The target is a metal-dependent hydrolase from Desulfobacteraceae, or possibly one domain of it: MQKRWGSLSDKGTVTLNTDLIGAPKECIEYVIMHELCHLKYNDHSPDFYKYLDSVIPGWERIKHKL

The starting binder is a nanobody: QVQLQESGGGLVQAGGSLRLSCAASGSTDSISLMGWYRQAPGKQRELVAHSSRGGTTYYADSVKGRFTISRDNAKNTVYLQMNSLKPEDTAVYYCNAISREAYYRLTIYWGQGTQVTVSS

This is the structural model for those sequences.
């Protein structure tokens, strides 16, 4: 993933990339849920993506709209 | 400045049911997502279920078909109906709320946690 759409701070703040202005609601929710998955896995390992897929089935389709 | 009040945890036998509740107060109009996480000893906090204000729901695979999240937007309250409980569901359950504090900034608020213990 070359572009960072969001971040999660140690203090519990999610910051969204301003390039998301006008993005569909499902894309915004995808970014939020992706960052929340880092509460369990703090990298982009295969385990992270298995977890993400379990939480948001079909997330790759949503991501491609970005 | 959202406050979350949890209730409904306890001890239950395997196969049983519990219903968790979490009421939000304060700046509740800005809340986009409310839901439940859980943390068992020695493990990371993991998603159980989330519900958006618009009614979209998200579940962990481990609870699908057994747990149901629901939300009363008028009361700013989220519920977790937990059926067919297993010992593996034993954990501290945390309510959370995701509040949009600014256009590109959201804050995660957490409840204090409520213990759910499922005995075999």

The site combines a strand, target Gly12 to Leu16, with a helical surface that includes target Glu29, Ile32, Met33, Leu36 and Leu39. The nanobody's CDR3 loop pairs with the strand through backbone hydrogen bonds, CDR2 meets target Glu29 and Met33, and the framework reaches target Leu39, Lys40, Tyr51, Ser54 and Val55.

Numbering is sequential along each chain, with no antibody scheme, and residues are the binder's unless assigned to the target. All structures and changes in binding described here are computed, not measured. Each round mutates the incumbent, the best design so far.

## Round 1

Gly54→Asp/Thr56→Asp is computed to be unfavorable. The original CDR2 residues only graze target Lys25 and Glu29, respectively, and the mutant cannot be placed reliably. Repulsion between Asp56 and target Glu29 is plausible, as is a cost from losing glycine's flexibility.

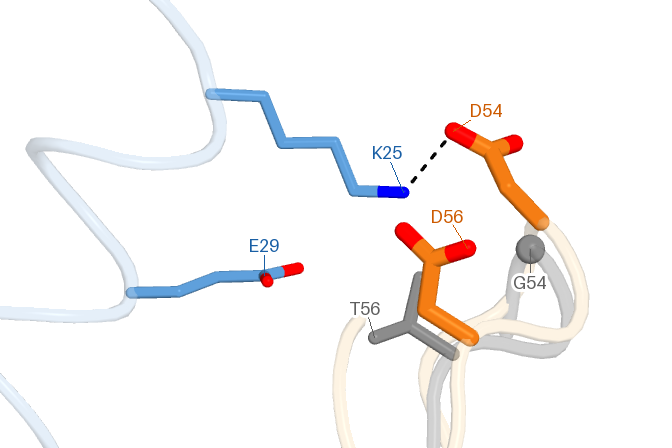
Gly54→Asp/Thr56→Asp, with old side chains in gray, new ones in orange, and target Lys25 and Glu29 in blue. These views use one predicted model apiece and draw its polar contacts as dashes; the text goes by what most predictions agree on, which may be fewer bonds.

## Round 2

Tyr59→Gln/Tyr104→Lys leaves predicted affinity about the same, so the incumbent stays. Position 59 remains marginal, beside target Ser54 and Val55. Lys104 keeps the backbone hydrogen bond and packing with target Leu16 but gives up target Thr18 and Ile21. New contacts, Leu47 with target Met33 and Tyr58 with target Glu29, may compensate.

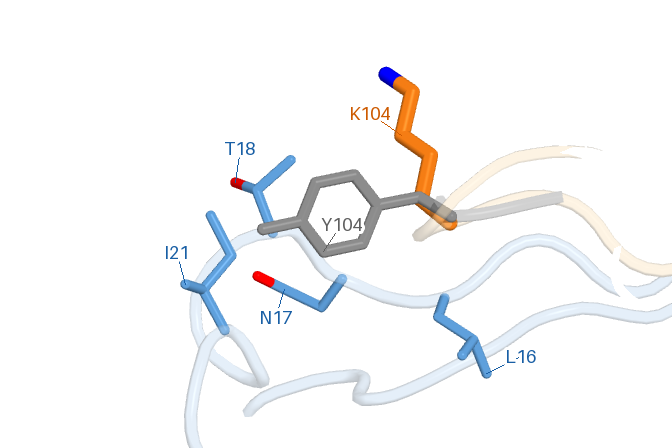
Tyr104→Lys beside target Leu16, Asn17, Thr18 and Ile21.

## Round 3

Arg100→Trp is expected to reduce affinity sharply. The CDR3 arginine lightly brushes target Leu16 and Ile28. Tryptophan would seem to suit such nonpolar neighbors, yet the model finds no convincing complex, and the contacts do not explain why.

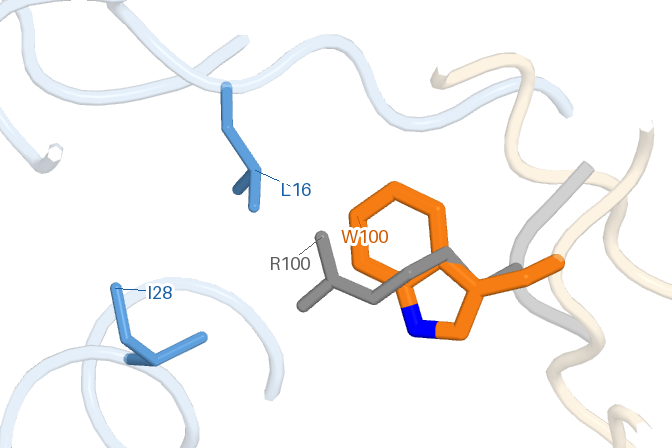
Arg100→Trp laid onto the incumbent's pose, near target Leu16 and Ile28.

## Round 4

With Tyr59→Thr/Leu106→Met, the nanobody is far less likely to bind, by the model. Leu106 forms a backbone hydrogen bond with target Val14 and rests against target Val14 and Leu16, whereas Tyr59 is peripheral. The mutant's placement is uncertain. Flexible methionine may fit the strand less well than branched leucine, but Thr59 could also be responsible.

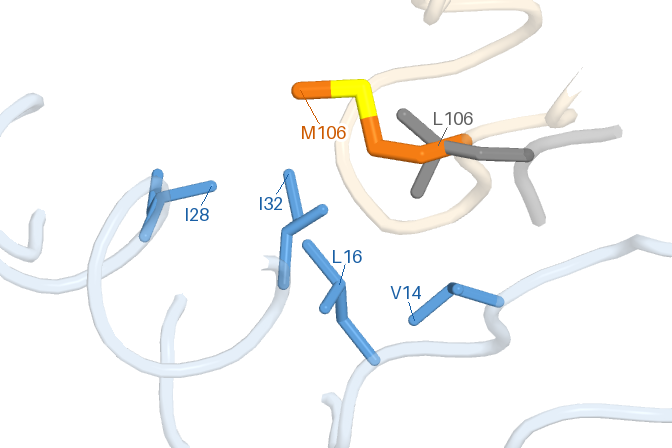
Leu106→Met among target Val14, Leu16, Ile28 and Ile32.

## Round 5

Ser32→Glu is expected to enhance affinity, and the mutant becomes the incumbent. Neither residue makes a persistent target contact from this CDR1 position, but Tyr58 gains packing against target Ile56. The benefit may therefore be indirect, perhaps a small shift in how the loops sit.

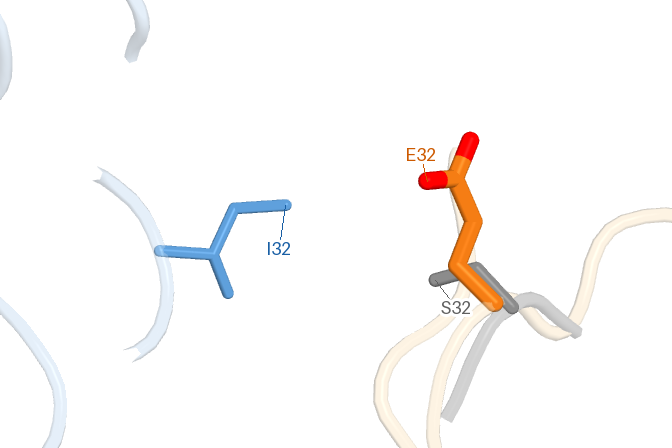
Ser32→Glu, shown with target Ile32.

## Round 6

Thr56→Asp/Ile108→Gly is computed to be strongly unfavorable, with no dependable binding arrangement. In the incumbent, Ile108 hydrogen-bonds to target Gly12 through the backbone and packs against target Gly12 and Leu36. Glycine removes the hydrophobic side chain and may loosen the pairing, while Asp56 again puts an acid near target Glu29.

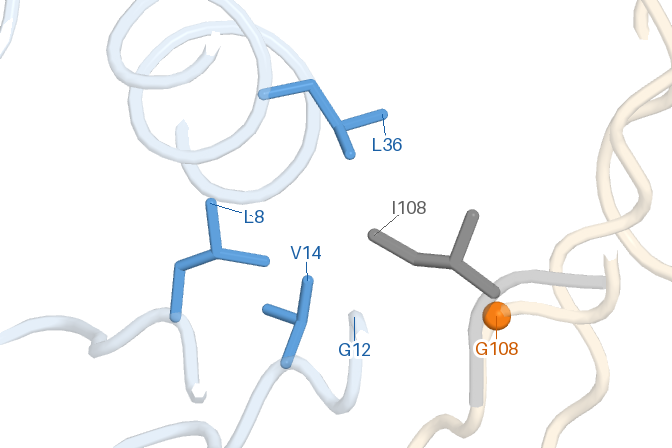
Ile108→Gly with target Leu8, Gly12, Val14 and Leu36.

## Round 7

With Leu33→Arg/Tyr104→Leu, the modelled interface deteriorates greatly. Arg33 trades leucine's packing on target Ile32 for contact with target Met33 and a salt bridge to target Glu29. Meanwhile, Tyr58 loses its hold on target Glu29, Met33 and Ile56. Leu104 touches target Thr18 and Ile21 but lacks the backbone bond to target Leu16. The new salt bridge apparently cannot repay these losses.

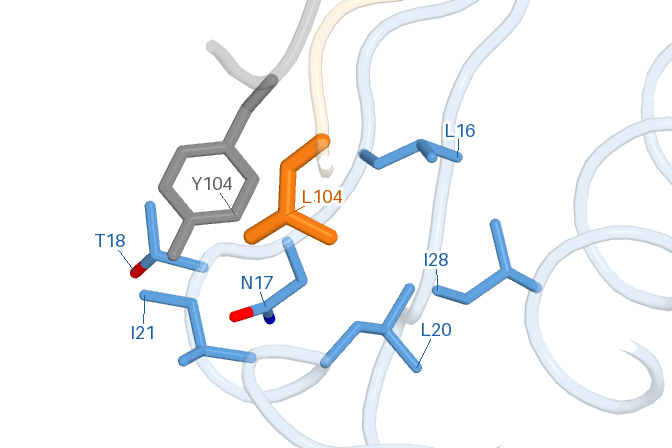
Tyr104→Leu near target Leu16, Thr18 and Ile21.

## Round 8

The Glu32→Trp/Leu33→Met mutant is expected to be a weaker binder. Unlike the glutamate, Trp32 lies against target Lys25, Ile28 and Glu29, hydrogen-bonding to the last. Binder Met33 keeps target Ile32 and, like Leu47, adds target Met33. These gains do not explain the result, and they show that more contact need not mean a better prediction.

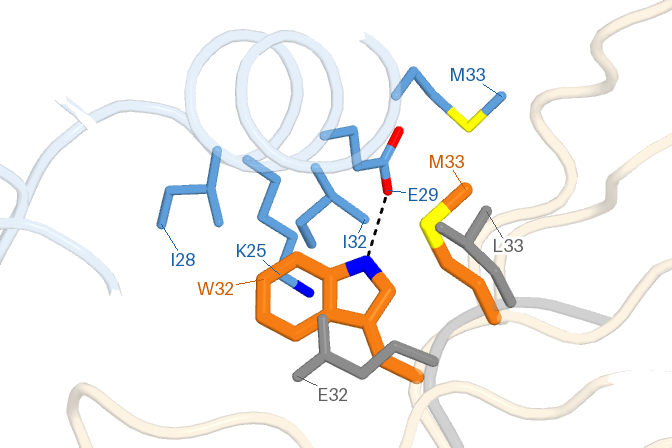
Glu32→Trp/Leu33→Met with target Lys25, Ile28, Glu29, Ile32 and Met33.

## Round 9

Thr56→Asp/Tyr104→His makes binding much less likely, by the model. Tyr104 pairs with the backbone of target Leu16 and covers target Leu16 and Thr18, but the mutant has no trustworthy pose for comparison. Either the smaller, more polar ring or the acid near target Glu29 could be at fault.

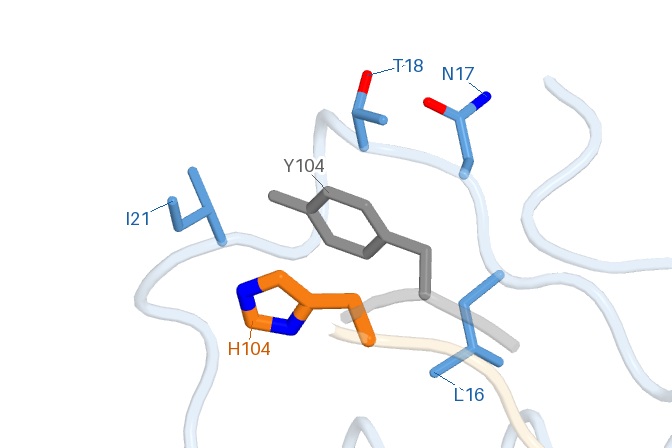
Tyr104→His overlaid on the incumbent's pose, beside target Leu16, Asn17, Thr18 and Ile21.

## Round 10

Tyr103→His/Tyr104→Pro is expected to reduce affinity. His103 loses the tyrosine's contact with target Ile21. Pro104 touches target Thr15, Leu16 and Thr18 and retains the backbone bond, as proline can still accept one through its carbonyl. Further away, Gln44 and Glu46 stop packing against target Lys40, and Leu106 against target Ile32, suggesting a wider shift.

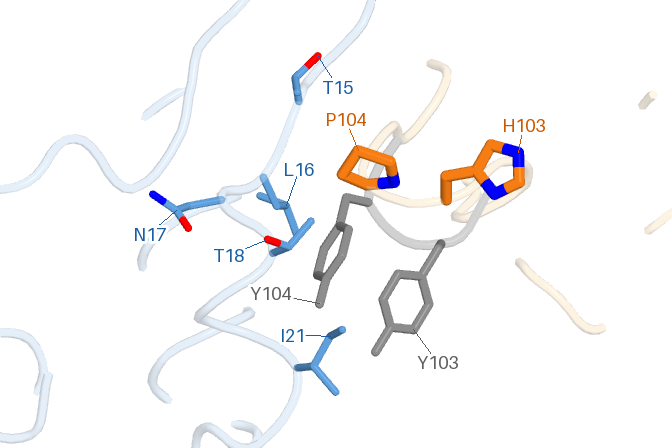
Tyr103→His/Tyr104→Pro alongside target Thr15, Leu16, Thr18 and Ile21.

## Round 11

Thr56→Asp/Arg105→Thr is computed to be highly unfavorable. Arg105 leans on target Thr13, while the mutant settles into no clear position. Every variant carrying Asp56 has lost ground, which casts suspicion on it, although it always comes with another mutation.

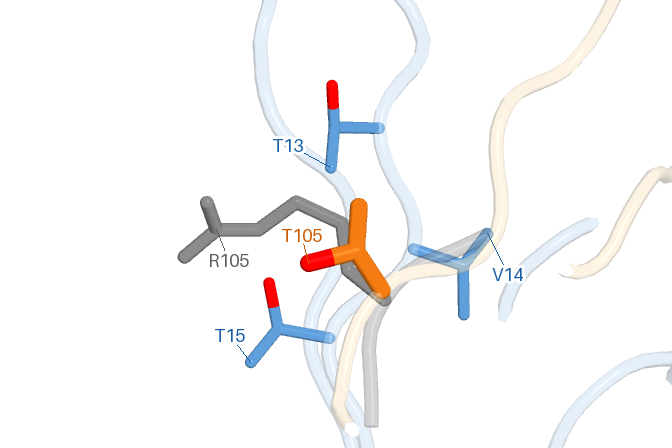
Arg105→Thr superimposed on the incumbent's pose, with target Thr13, Val14 and Thr15.

## Round 12

After His50→Phe/Tyr58→Phe, the modelled interface deteriorates. Phe50 keeps target Met33 and adds target Leu36. Phe58 still meets target Met33 and Ile56 but has no hydroxyl to hydrogen-bond with target Glu29. That loss is a plausible cause, though Gln44 and Glu46 also lose their packing against target Lys40.

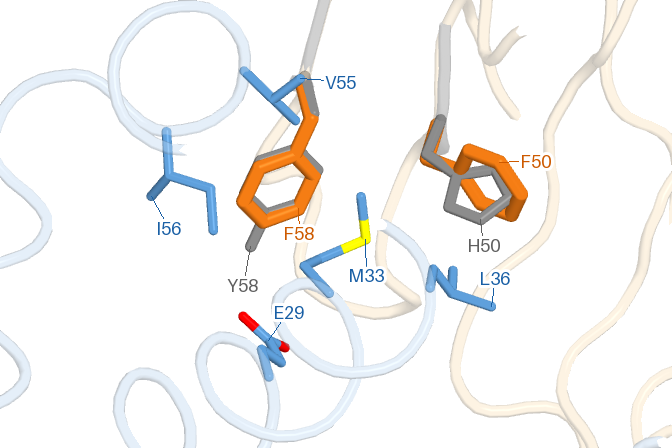
His50→Phe/Tyr58→Phe with target Glu29, Met33, Leu36, Val55 and Ile56.

## Round 13

Glu32→Trp/Arg105→Tyr is expected to give a far weaker binder. It replaces the glutamate adopted in round 5 and the arginine touching target Thr13 with bulky aromatics. No credible complex emerges, so contacts cannot apportion the blame.

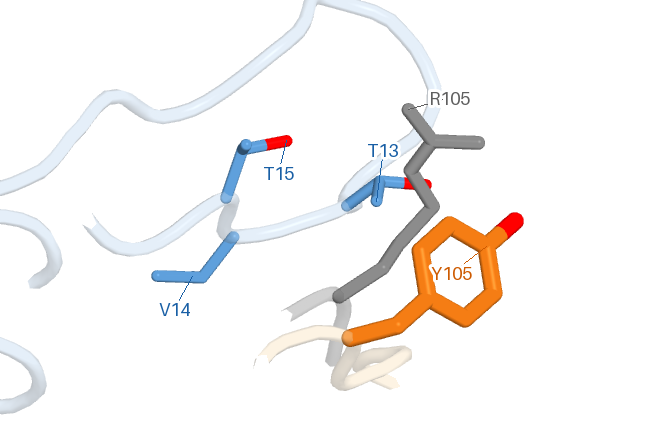
Arg105→Tyr next to target Thr13, Val14 and Thr15.

## Round 14

Tyr104→His/Leu106→Ile is expected to reduce affinity greatly. Both backbone bonds survive, and Ile106 meets target Val14, Leu16 and Ile32 as leucine does. His104 keeps target Thr18 but no longer packs against target Leu16. So small a change hardly explains so large a drop, though isoleucine's branching near the backbone may alter the fit.

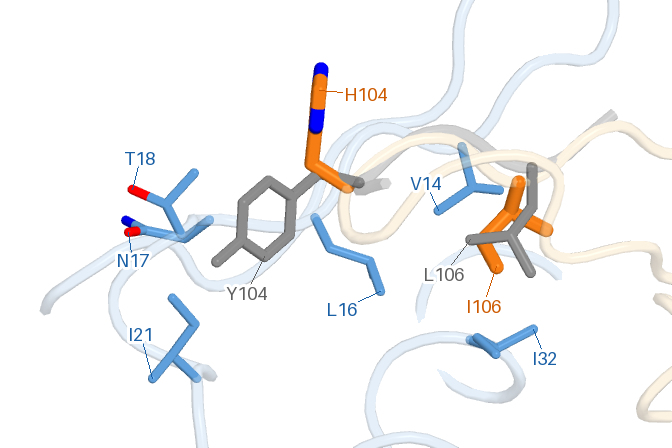
Tyr104→His/Leu106→Ile near target Val14, Leu16, Thr18 and Ile32.

## Round 15

The Ser52→His/Ile108→Thr mutant is far less likely to bind, by the model, and its position is unresolved. Bulky histidine may be unable to reproduce Ser52's hydrogen bond to target Glu29. Threonine, for its part, offers less nonpolar surface than isoleucine to target Gly12 and Leu36.

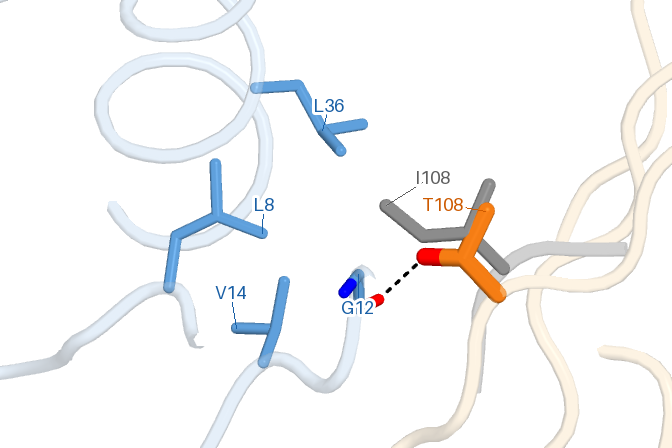
Ile108→Thr amid target Leu8, Gly12, Val14 and Leu36.

## Round 16

With Arg100→Trp/Tyr103→Phe, the modelled interface improves, and both mutations are kept. Trp100 packs against target Leu16, which arginine only skims. Phe103 eases away from target Ile21 as Tyr104 takes up that contact, and Glu32 comes near the like-charged target Glu29.

Burying tryptophan may help, but the same mutation is strongly unfavorable in round 3's prediction. Its value seems to depend on Glu32, Phe103 or both.

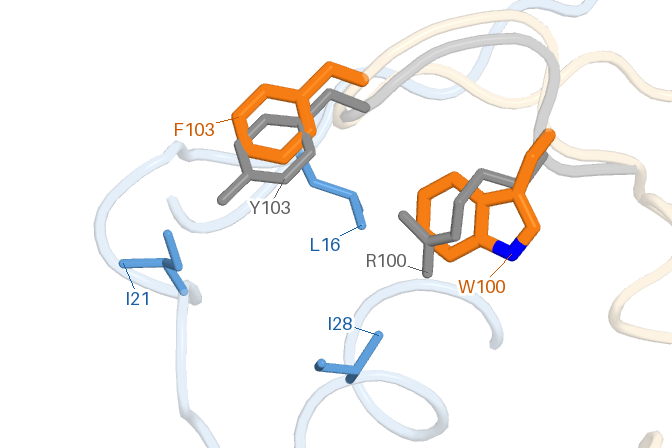
Arg100→Trp/Tyr103→Phe with target Leu16, Ile21 and Ile28.

## Round 17

Ala102→Ser/Arg105→Glu is computed to be favorable and gives a new incumbent. Position 102 has no lasting target contact before or after, and Glu105 rests on target Thr13 as arginine does. Elsewhere, Leu33 gains target Met33, Phe103 gains target Thr18 and Ile108 gains target Leu39, while Tyr104 releases target Ile21. The binder may sit more snugly, but neither mutation can be credited alone.

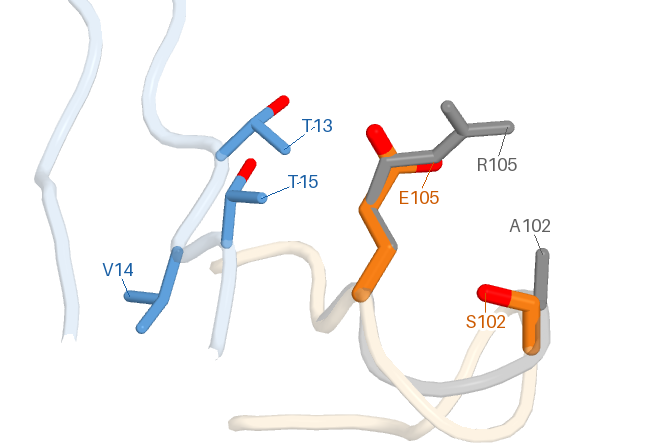
Ala102→Ser/Arg105→Glu with target Thr13, Val14 and Thr15.

## Round 18

Tyr58→Val/Tyr59→Ile is expected to yield a much weaker binder. Val58 reaches only target Val55, giving up tyrosine's hydrogen bond to target Glu29 and its packing against target Met33 and Ile56. Ile59 makes no stable contact. Ser52 also loses target Glu29, Leu33 loses target Met33, and Asp61 loses target Ser54, which suggests that this side of the interface loosens as a unit.

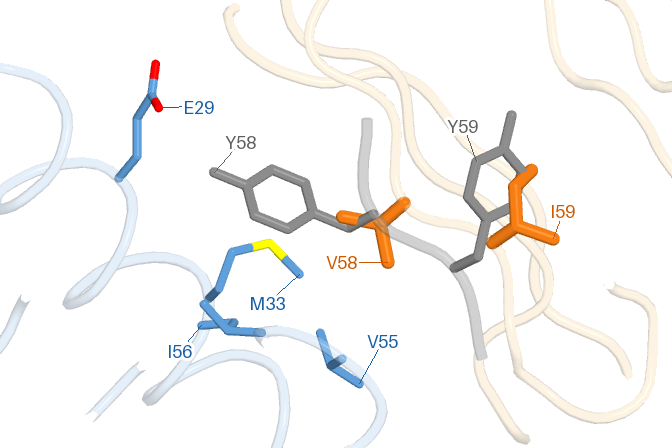
Tyr58→Val/Tyr59→Ile near target Glu29, Met33, Val55 and Ile56.

## What the predictions favor

The best design comes from round 17, carries Ser32→Glu/Arg100→Trp/Ala102→Ser/Tyr103→Phe/Arg105→Glu, and is expected to be a far stronger binder than the start: QVQLQESGGGLVQAGGSLRLSCAASGSTDSIELMGWYRQAPGKQRELVAHSSRGGTTYYADSVKGRFTISRDNAKNTVYLQMNSLKPEDTAVYYCNAISWESFYELTIYWGQGTQVTVSS

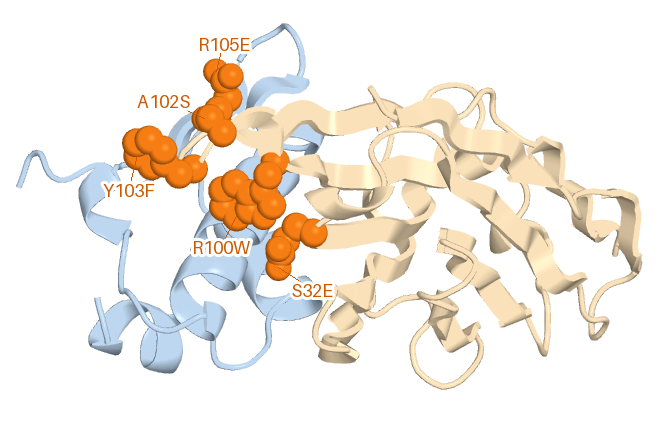
The final complex, with the target pale blue, the binder pale orange and the side chains that differ from the start as orange spheres.

Along the strand, the predictions favor backbone pairing of Tyr104, Leu106 and Ile108 with target Leu16, Val14 and Gly12, respectively, backed by aliphatic side chains at 106 and 108. Aromatics cover the adjoining surface: in the final model, Trp100 meets target Leu16, Ile28 and Ile32, and Phe103 meets target Thr18 and Ile21.

On the helices, they favor nonpolar packing with neutral hydrogen-bond donors. Leu33, His50 and Tyr58 surround target Met33, while Ser52 and Tyr58 offer hydroxyls to target Glu29. The unmutated framework sets Tyr37 and Trp110 against target Leu39, and Glu46 forms a salt bridge with target Lys40.

The predictions argue against aspartate at 56, removing Tyr58's hydroxyl or ring, shrinking Ile108, and replacing Leu33 or Leu106. At 104, only the lysine variant holds level with tyrosine. These warnings all rest on paired mutations. Only Glu32 is favorable as a single change, so Trp100 with Phe103, and Ser102 with Glu105, are best carried as pairs on that background.